Target, the association domain-containing protein of the calcium/calmodulin-dependent protein kinase II type: MSAPPEQASPEQHLMHLQARLLEAIACGDWNEYTELCSPELTCFEPECDGHLVDGLDFHKYYFELAAHKKSTAPPPQQPMMARPAPPPQTTVLNTRIKMFGDNGALVTYNRLIQVHDDQTKKPTTLISMETRIWERQPGNRWMNVHFHRSFQGKS

Starting minibinder: MSASERLAAIIAAQRGNSDPEEIKASIKPEEYSDEELAEVAYQLLDEMAAEERRNGYAPPYLILLYREIQKERERRGLI

This is the structural model for those sequences.
Amino acid sequence: MSAPPEQASPEQHLMHLQARLLEAIACGDWNEYTELCSPELTCFEPECDGHLVDGLDFHKYYFELAAHKKSTAPPPQQPMMARPAPPPQTTVLNTRIKMFGDNGALVTYNRLIQVHDDQTKKPTTLISMETRIWERQPGNRWMNVHFHRSFQGKS
Amino acid sequence: MSASERLAAIIAAQRGNSDPEEIKASIKPEEYSDEELAEVAYQLLDEMAAEERRNGYAPPYLILLYREIQKERERRGLI
Repeated sequence: MSAPPEQASPEQHLMHLQARLLEAIACGDWNEYTELCSPELTCFEPECDGHLVDGLDFHKYYFELAAHKKSTAPPPQQPMMARPAPPPQTTVLNTRIKMFGDNGALVTYNRLIQVHDDQTKKPTTLISMETRIWERQPGNRWMNVHFHRSFQGKS
Repeated sequence: MSASERLAAIIAAQRGNSDPEEIKASIKPEEYSDEELAEVAYQLLDEMAAEERRNGYAPPYLILLYREIQKERERRGLI
């Protein structure tokens, strides 16, 4: 979905940036991720185990893990098609954008994540609650400067 | 003891540890051969993939061990 040309509202511009960032994450595109995230990004998420994490080095694991999972995925069983598997789809819900003057934005949204619960042996859907803060840098370059992620029913 | 067995022992010792500096200190990547670093990195990726599938995220101690191994591989110019 494209924004209206040249006259996109600030909120439409942030929606575009959000979509670019989530696509980079879904496709394992580290270069695009680092174009959109501040080198001083701070982060709270379950992987941080309650610590505030600074910088992007910690996040490299996710992109390398994504590549690993693609290289070790079993081939489709039936019927065999010669096309590469599509990238994983992320279902994003409830996106809200709040602008703080000309230079700051808060973006909040949910994601649905399917997991396999070893105790119940059933698929379980997790709801991720996510918050990103964006800051407009010199040259009208927006960067994600903070990320918080938690799961419903987990602290 | 193989690199794989050494890693399994470190993983067992660090499971549930919340102290990032203790976790990082538990592994000494400079003591591994180039081939052992690759083996250990792939083993850690397999462990992280299994945990992410089960719980929706990779546990912190695996991530920290993995990044220590990968930083040494980067230092050596292997990746």

All structures and binding outcomes described here are computed predictions, not measurements.

## Step 1: Glu52→Gln

The starting design is the first template, the best design so far, on which each swap is made and judged. Its Glu52 forms a salt bridge with target Lys69. What does Glu52→Gln do?

Result: Predicted affinity falls sharply, and no reliable bound pose emerges. Glutamine is similar in size but neutral, which suggests that the negative charge matters.

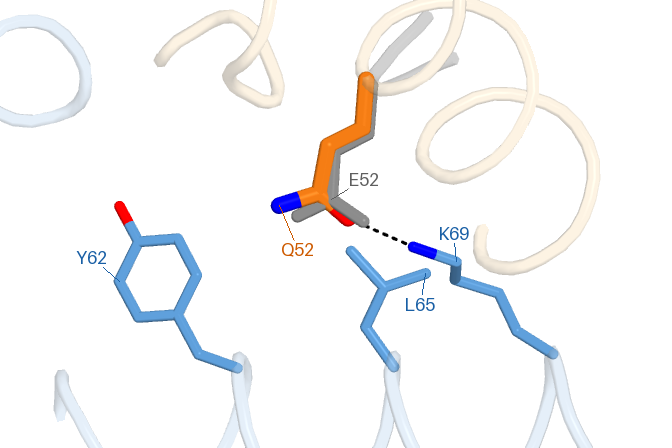
Glu52→Gln, with the old side chain gray, the new one orange, and target Tyr62, Leu65 and Lys69 blue. In every panel, a dashed line is a polar contact in that particular model; the text counts only contacts that most of the models share.

## Step 2: Leu45→Ser

Binder Leu45, in helix 3, rests against target Leu65 and His68. How does Leu45→Ser fare?

Result: The variant is a far poorer predicted binder and cannot be placed with confidence. Small, polar serine probably cannot replace leucine's hydrophobic packing.

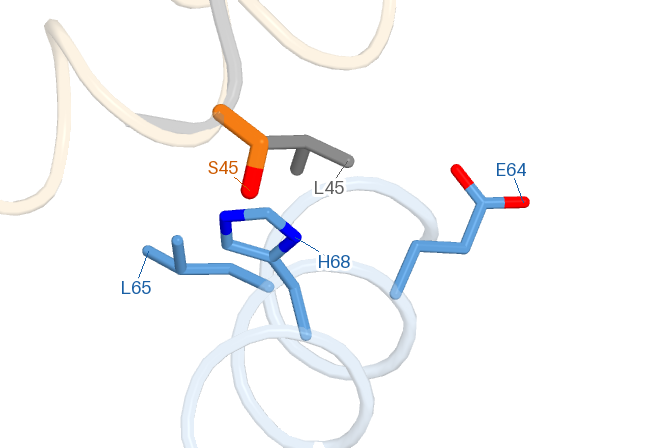
Leu45→Ser, overlaid on the template's pose, near target Glu64, Leu65 and His68.

## Step 3: Arg67→Ile

Binder Arg67, in helix 4, forms salt bridges with target Asp57 and Glu64, hydrogen-bonds to the Asp57 backbone, and lies against the like-charged Lys60. What follows from Arg67→Ile?

Result: The modelled interface deteriorates severely. Isoleucine touches only target Phe58, and binder Ser18 loses its backbone hydrogen bond to target His51. One hydrophobic contact apparently cannot repay the lost polar network.

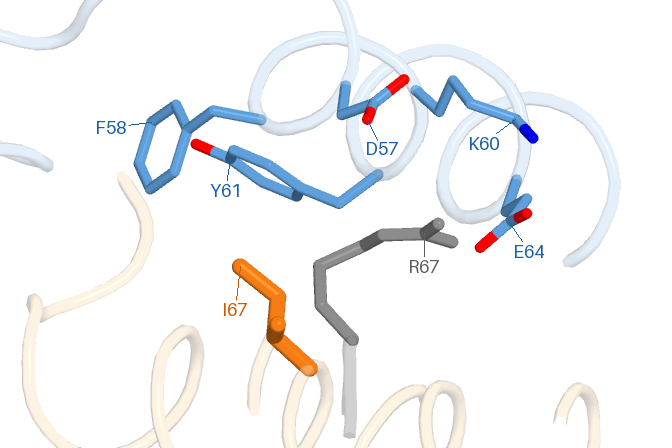
Arg67→Ile among target Asp57, Phe58, Lys60, Tyr61 and Glu64.

## Step 4: Arg54→Leu

Binder Arg54, in helix 3, only grazes target Val115 and His116. What is the effect of Arg54→Leu?

Result: Predicted binding is essentially unchanged, and the template keeps arginine. Leucine makes no lasting contact, so this position seems peripheral.

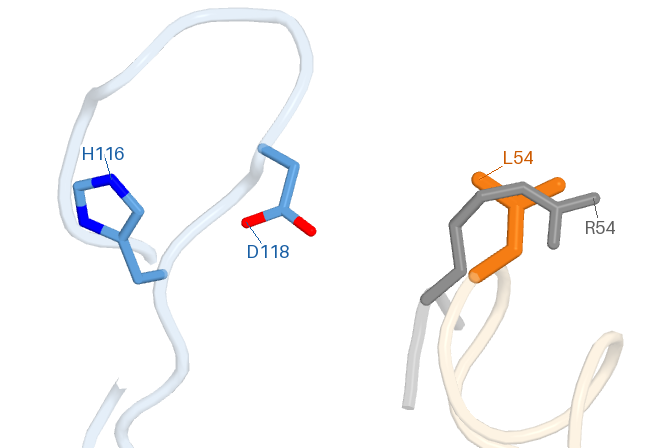
Arg54→Leu with target His116 and Asp118.

## Step 5: Tyr57→His

Tyr57, in a binder loop, sits against target Pro46, Glu47 and Phe151. How does Tyr57→His compare?

Result: Predicted affinity stays about level, and the swap is not adopted. Histidine still meets target Pro46 and Glu47, suggesting that the lost Phe151 contact contributes little.

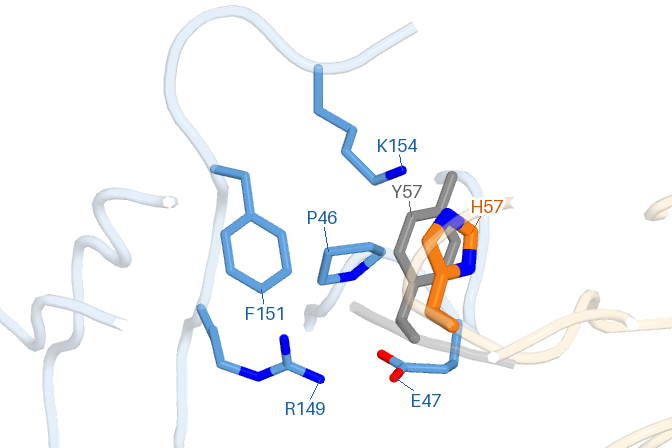
Tyr57→His beside target Pro46, Glu47 and Phe151.

## Step 6: Tyr66→Lys

Binder Tyr66, in helix 4, lies against target Tyr61 and Glu64 and hydrogen-bonds to the latter. What happens with Tyr66→Lys?

Result: Predicted binding is reduced. Lysine forms a salt bridge with target Glu64 but gives up the ring's packing, and binder Ser18 loses its hydrogen bonds to target Asp49 and His51. The new charge pair probably compensates only in part.

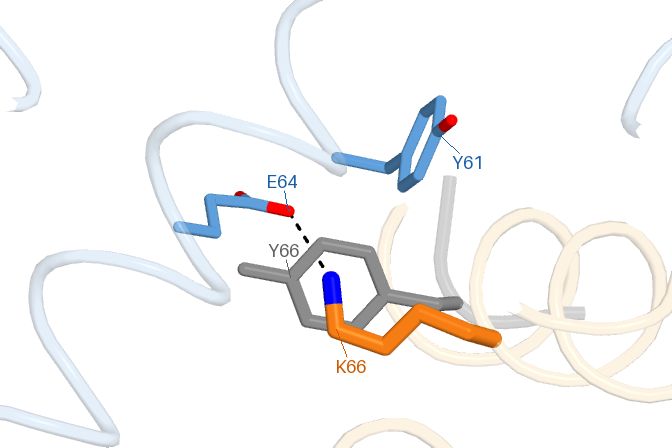
Tyr66→Lys with target Tyr61 and Glu64.

## Step 7: Ile63→Gln

Binder Ile63, in helix 4, nestles among target Glu47, Phe58 and Tyr61. What does Ile63→Gln bring?

Result: Predicted affinity falls steeply. Glutamine retains only the Glu47 contact, while binder Ser18 and Pro20 lose their hold on the target's Asp49 and His51 loop. The two aromatic rings likely need a hydrophobic partner.

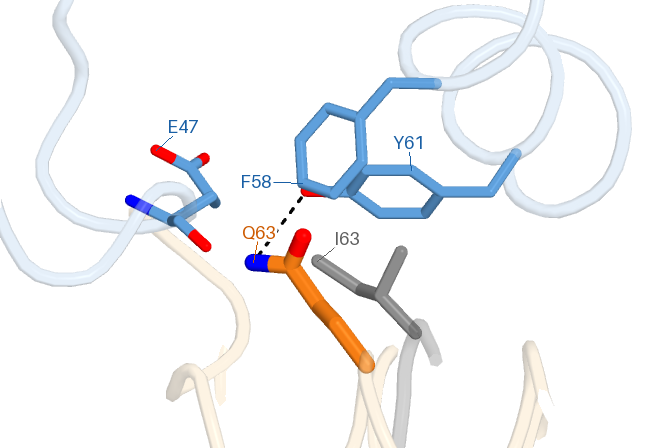
Ile63→Gln among target Glu47, Phe58 and Tyr61.

## Step 8: Ser18→Phe

Ser18, in a binder loop, hydrogen-bonds to target Asp49 and makes a backbone hydrogen bond to target His51. Where does Ser18→Phe lead?

Result: The modelled interface is about as good as before, so serine stays. Phenylalanine leans on Asp49 and preserves the backbone bond, apparently an even trade of a hydrogen bond for packing.

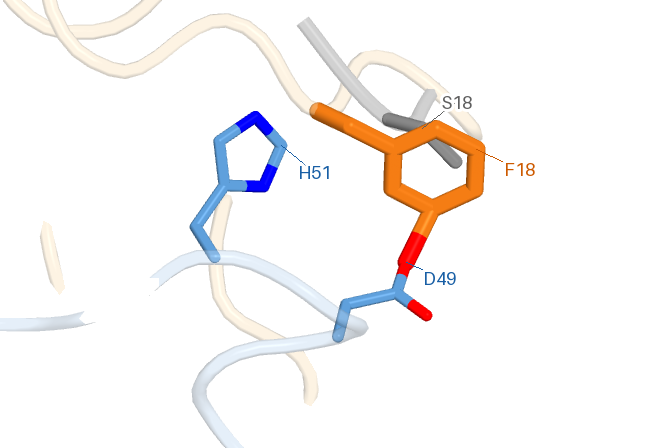
Ser18→Phe next to target Asp49 and His51.

## Step 9: Ala49→Gln

Binder Ala49, in helix 3, touches target Lys69. How does the design respond to Ala49→Gln?

Result: Predicted binding is greatly reduced, and the binder's placement becomes uncertain. There may be too little room here for a longer side chain.

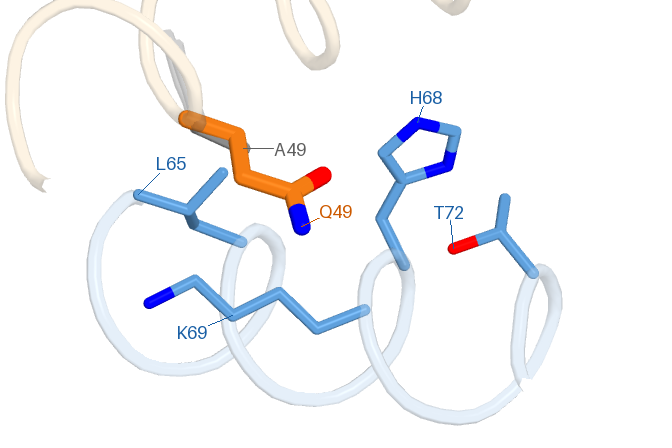
Ala49→Gln near target Leu65, His68, Lys69 and Thr72.

## Step 10: Leu45→Lys

The template's Leu45 contacts target Leu65 and His68. What comes of Leu45→Lys?

Result: This is a much poorer predicted binder, without a dependable pose. Lysine has a long hydrocarbon stem, but its charged tip and unbranched shape probably suit this patch badly.

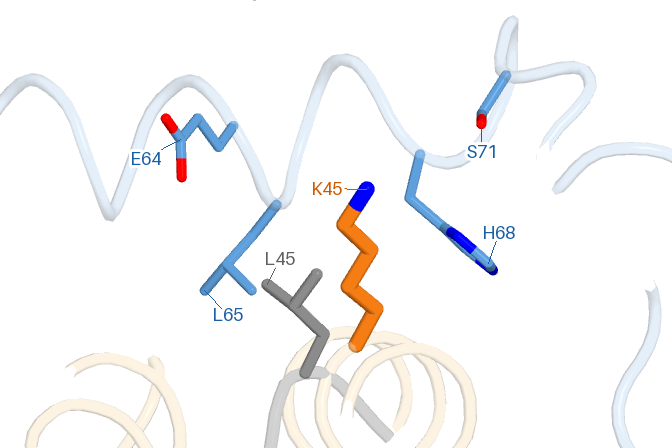
Leu45→Lys with target Glu64, Leu65, His68 and Ser71.

## Step 11: Leu45→Ala

Leu45→Ala shortens the same binder side chain facing target Leu65 and His68, while keeping it nonpolar. What is the outcome?

Result: Predicted affinity falls a long way, and no convincing complex forms. Being nonpolar seems insufficient without leucine's bulk.

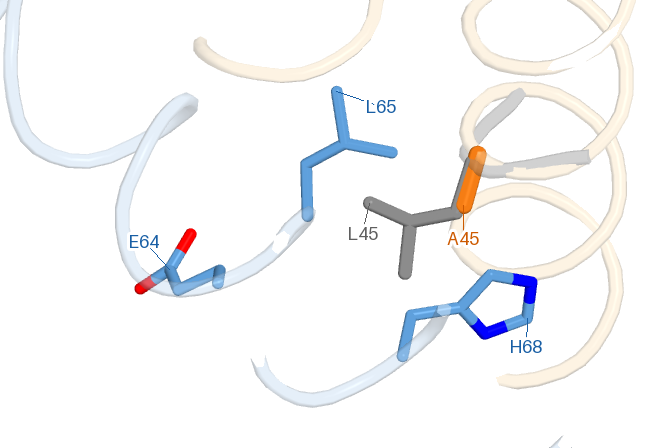
Leu45→Ala, overlaid on the template's pose, beside target Glu64, Leu65 and His68.

## Step 12: Tyr66→Met

Binder Tyr66 offers packing to target Tyr61 and Glu64, plus a hydrogen bond to Glu64. How does Tyr66→Met perform?

Result: The modelled interface deteriorates drastically, leaving no trustworthy pose. Methionine lacks both the ring and a good polar partner for Glu64, which may explain why it fares worse than lysine.

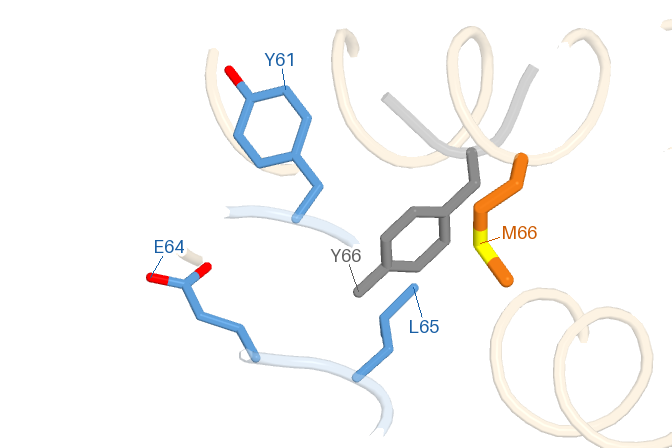
Tyr66→Met near target Tyr61, Glu64 and Leu65.

## Step 13: Glu52→Ala

Binder Glu52 pairs with target Lys69. What does Glu52→Ala do?

Result: Predicted binding is strongly reduced, and the pose is unresolved. Alanine and glutamine differ in size and polarity but both lack the charge, pointing again to the salt bridge.

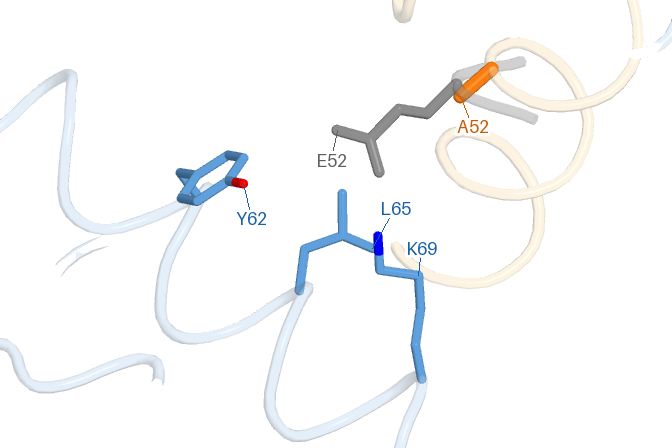
Glu52→Ala, overlaid on the template's pose, with target Tyr62, Leu65 and Lys69.

## Step 14: Leu45→Asn

Leu45→Asn puts an amide of roughly leucine's size where the binder meets target Leu65 and His68. How does it compare?

Result: The variant is a far poorer predicted binder, with no well-defined placement. Taken together, the swaps here suggest that both bulk and hydrophobicity are needed.

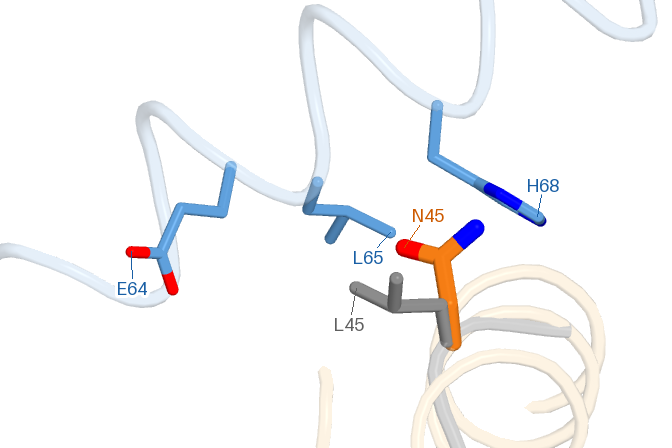
Leu45→Asn, overlaid on the template's pose, facing target Glu64, Leu65 and His68.

## Step 15: Ala58→Arg

Ala58, in the binder loop before helix 4, lightly brushes target Glu47 and Tyr61. What happens with Ala58→Arg?

Result: Predicted affinity falls heavily, so the starting design remains the template. With no reliable pose, contacts cannot explain the loss, though a large, charged side chain may not fit.

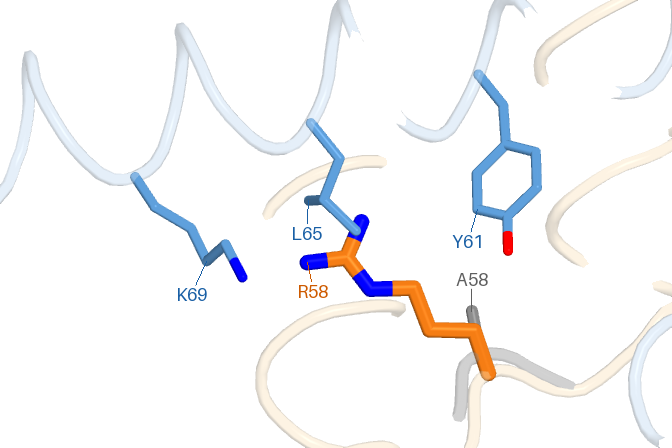
Ala58→Arg, overlaid on the template's pose, near target Tyr61, Leu65 and Lys69.

## Step 16: Ala58→Pro

Ala58→Pro changes the same binder residue at the fringe of target Glu47 and Tyr61. What is its effect?

Result: The modelled interface improves, and this variant becomes the template. Proline settles against target Tyr61, which binder Arg67 now also touches. The compact ring probably adds nonpolar contact and may stiffen the loop.

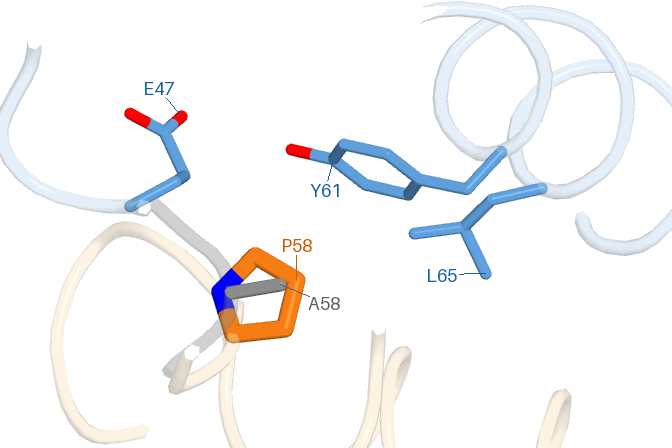
Ala58→Pro with target Glu47, Tyr61 and Leu65.

## Step 17: Pro60→Phe

Binder Pro60, in helix 4, rests on target Glu47 and Asp49. With Pro58 in place, how does Pro60→Phe fare?

Result: Predicted affinity rises, and the swap joins the template. Phenylalanine keeps both contacts and also reaches target Cys48, His51 and Phe58, although binder Ser18 loses some packing against Asp49. The larger ring likely covers surface that proline leaves open.

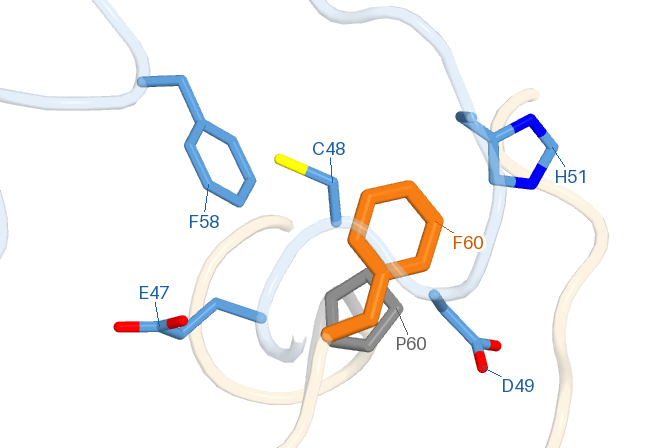
Pro60→Phe among target Glu47, Cys48, Asp49, His51 and Phe58.

## Step 18: Lys71→Leu

Binder Lys71, in helix 4, lies against target Asp57. What follows from Lys71→Leu?

Result: Predicted binding is about the same, and the template retains lysine. Leucine also touches Asp57, so this contact seems not to depend on charge.

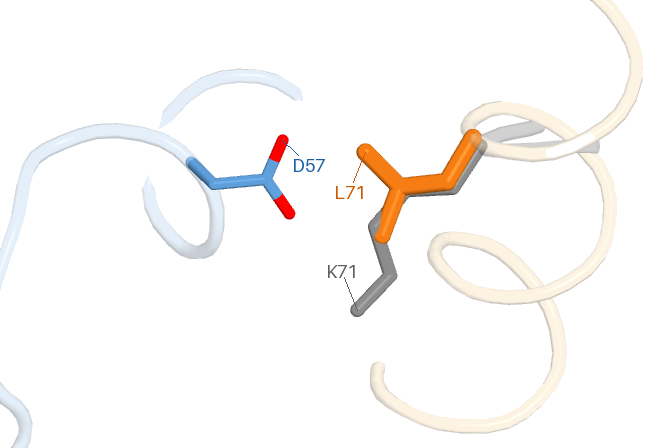
Lys71→Leu beside target Asp57.

## The best design

The final template carries Ala58→Pro + Pro60→Phe. It is a far better predicted binder than the starting design, and its interface is modelled with confidence.

Final sequence: MSASERLAAIIAAQRGNSDPEEIKASIKPEEYSDEELAEVAYQLLDEMAAEERRNGYPPFYLILLYREIQKERERRGLI

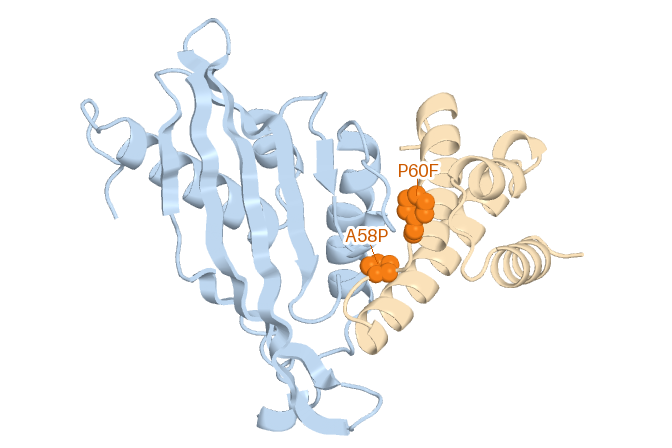
The final complex, with the target pale blue, the binder pale orange, and the side chains from Ala58→Pro + Pro60→Phe as orange spheres.

## What this target wants

The predictions favor hydrophobic packing around target Phe58 and Tyr61. The binder supplies it through a compact proline at 58, a large aromatic ring at 60 and isoleucine at 63. Binder Tyr66 adds both ring packing and a hydrogen bond to target Glu64. Further along the target helix, Leu65, His68 and Lys69 are best met, among the residues tried, by leucine at binder position 45 and a small alanine at 49.

They also favor matched charges: binder Glu52 opposite target Lys69, and binder Arg67 between target Asp57 and Glu64. Binder positions 18, 54, 57 and 71 each tolerate the one swap tried, without gain.

In the binder, the predictions argue against removing the charge at 52 or 67, placing small or polar residues at 45, making 63 polar, giving up the tyrosine at 66, or putting long polar side chains at 49 or 58.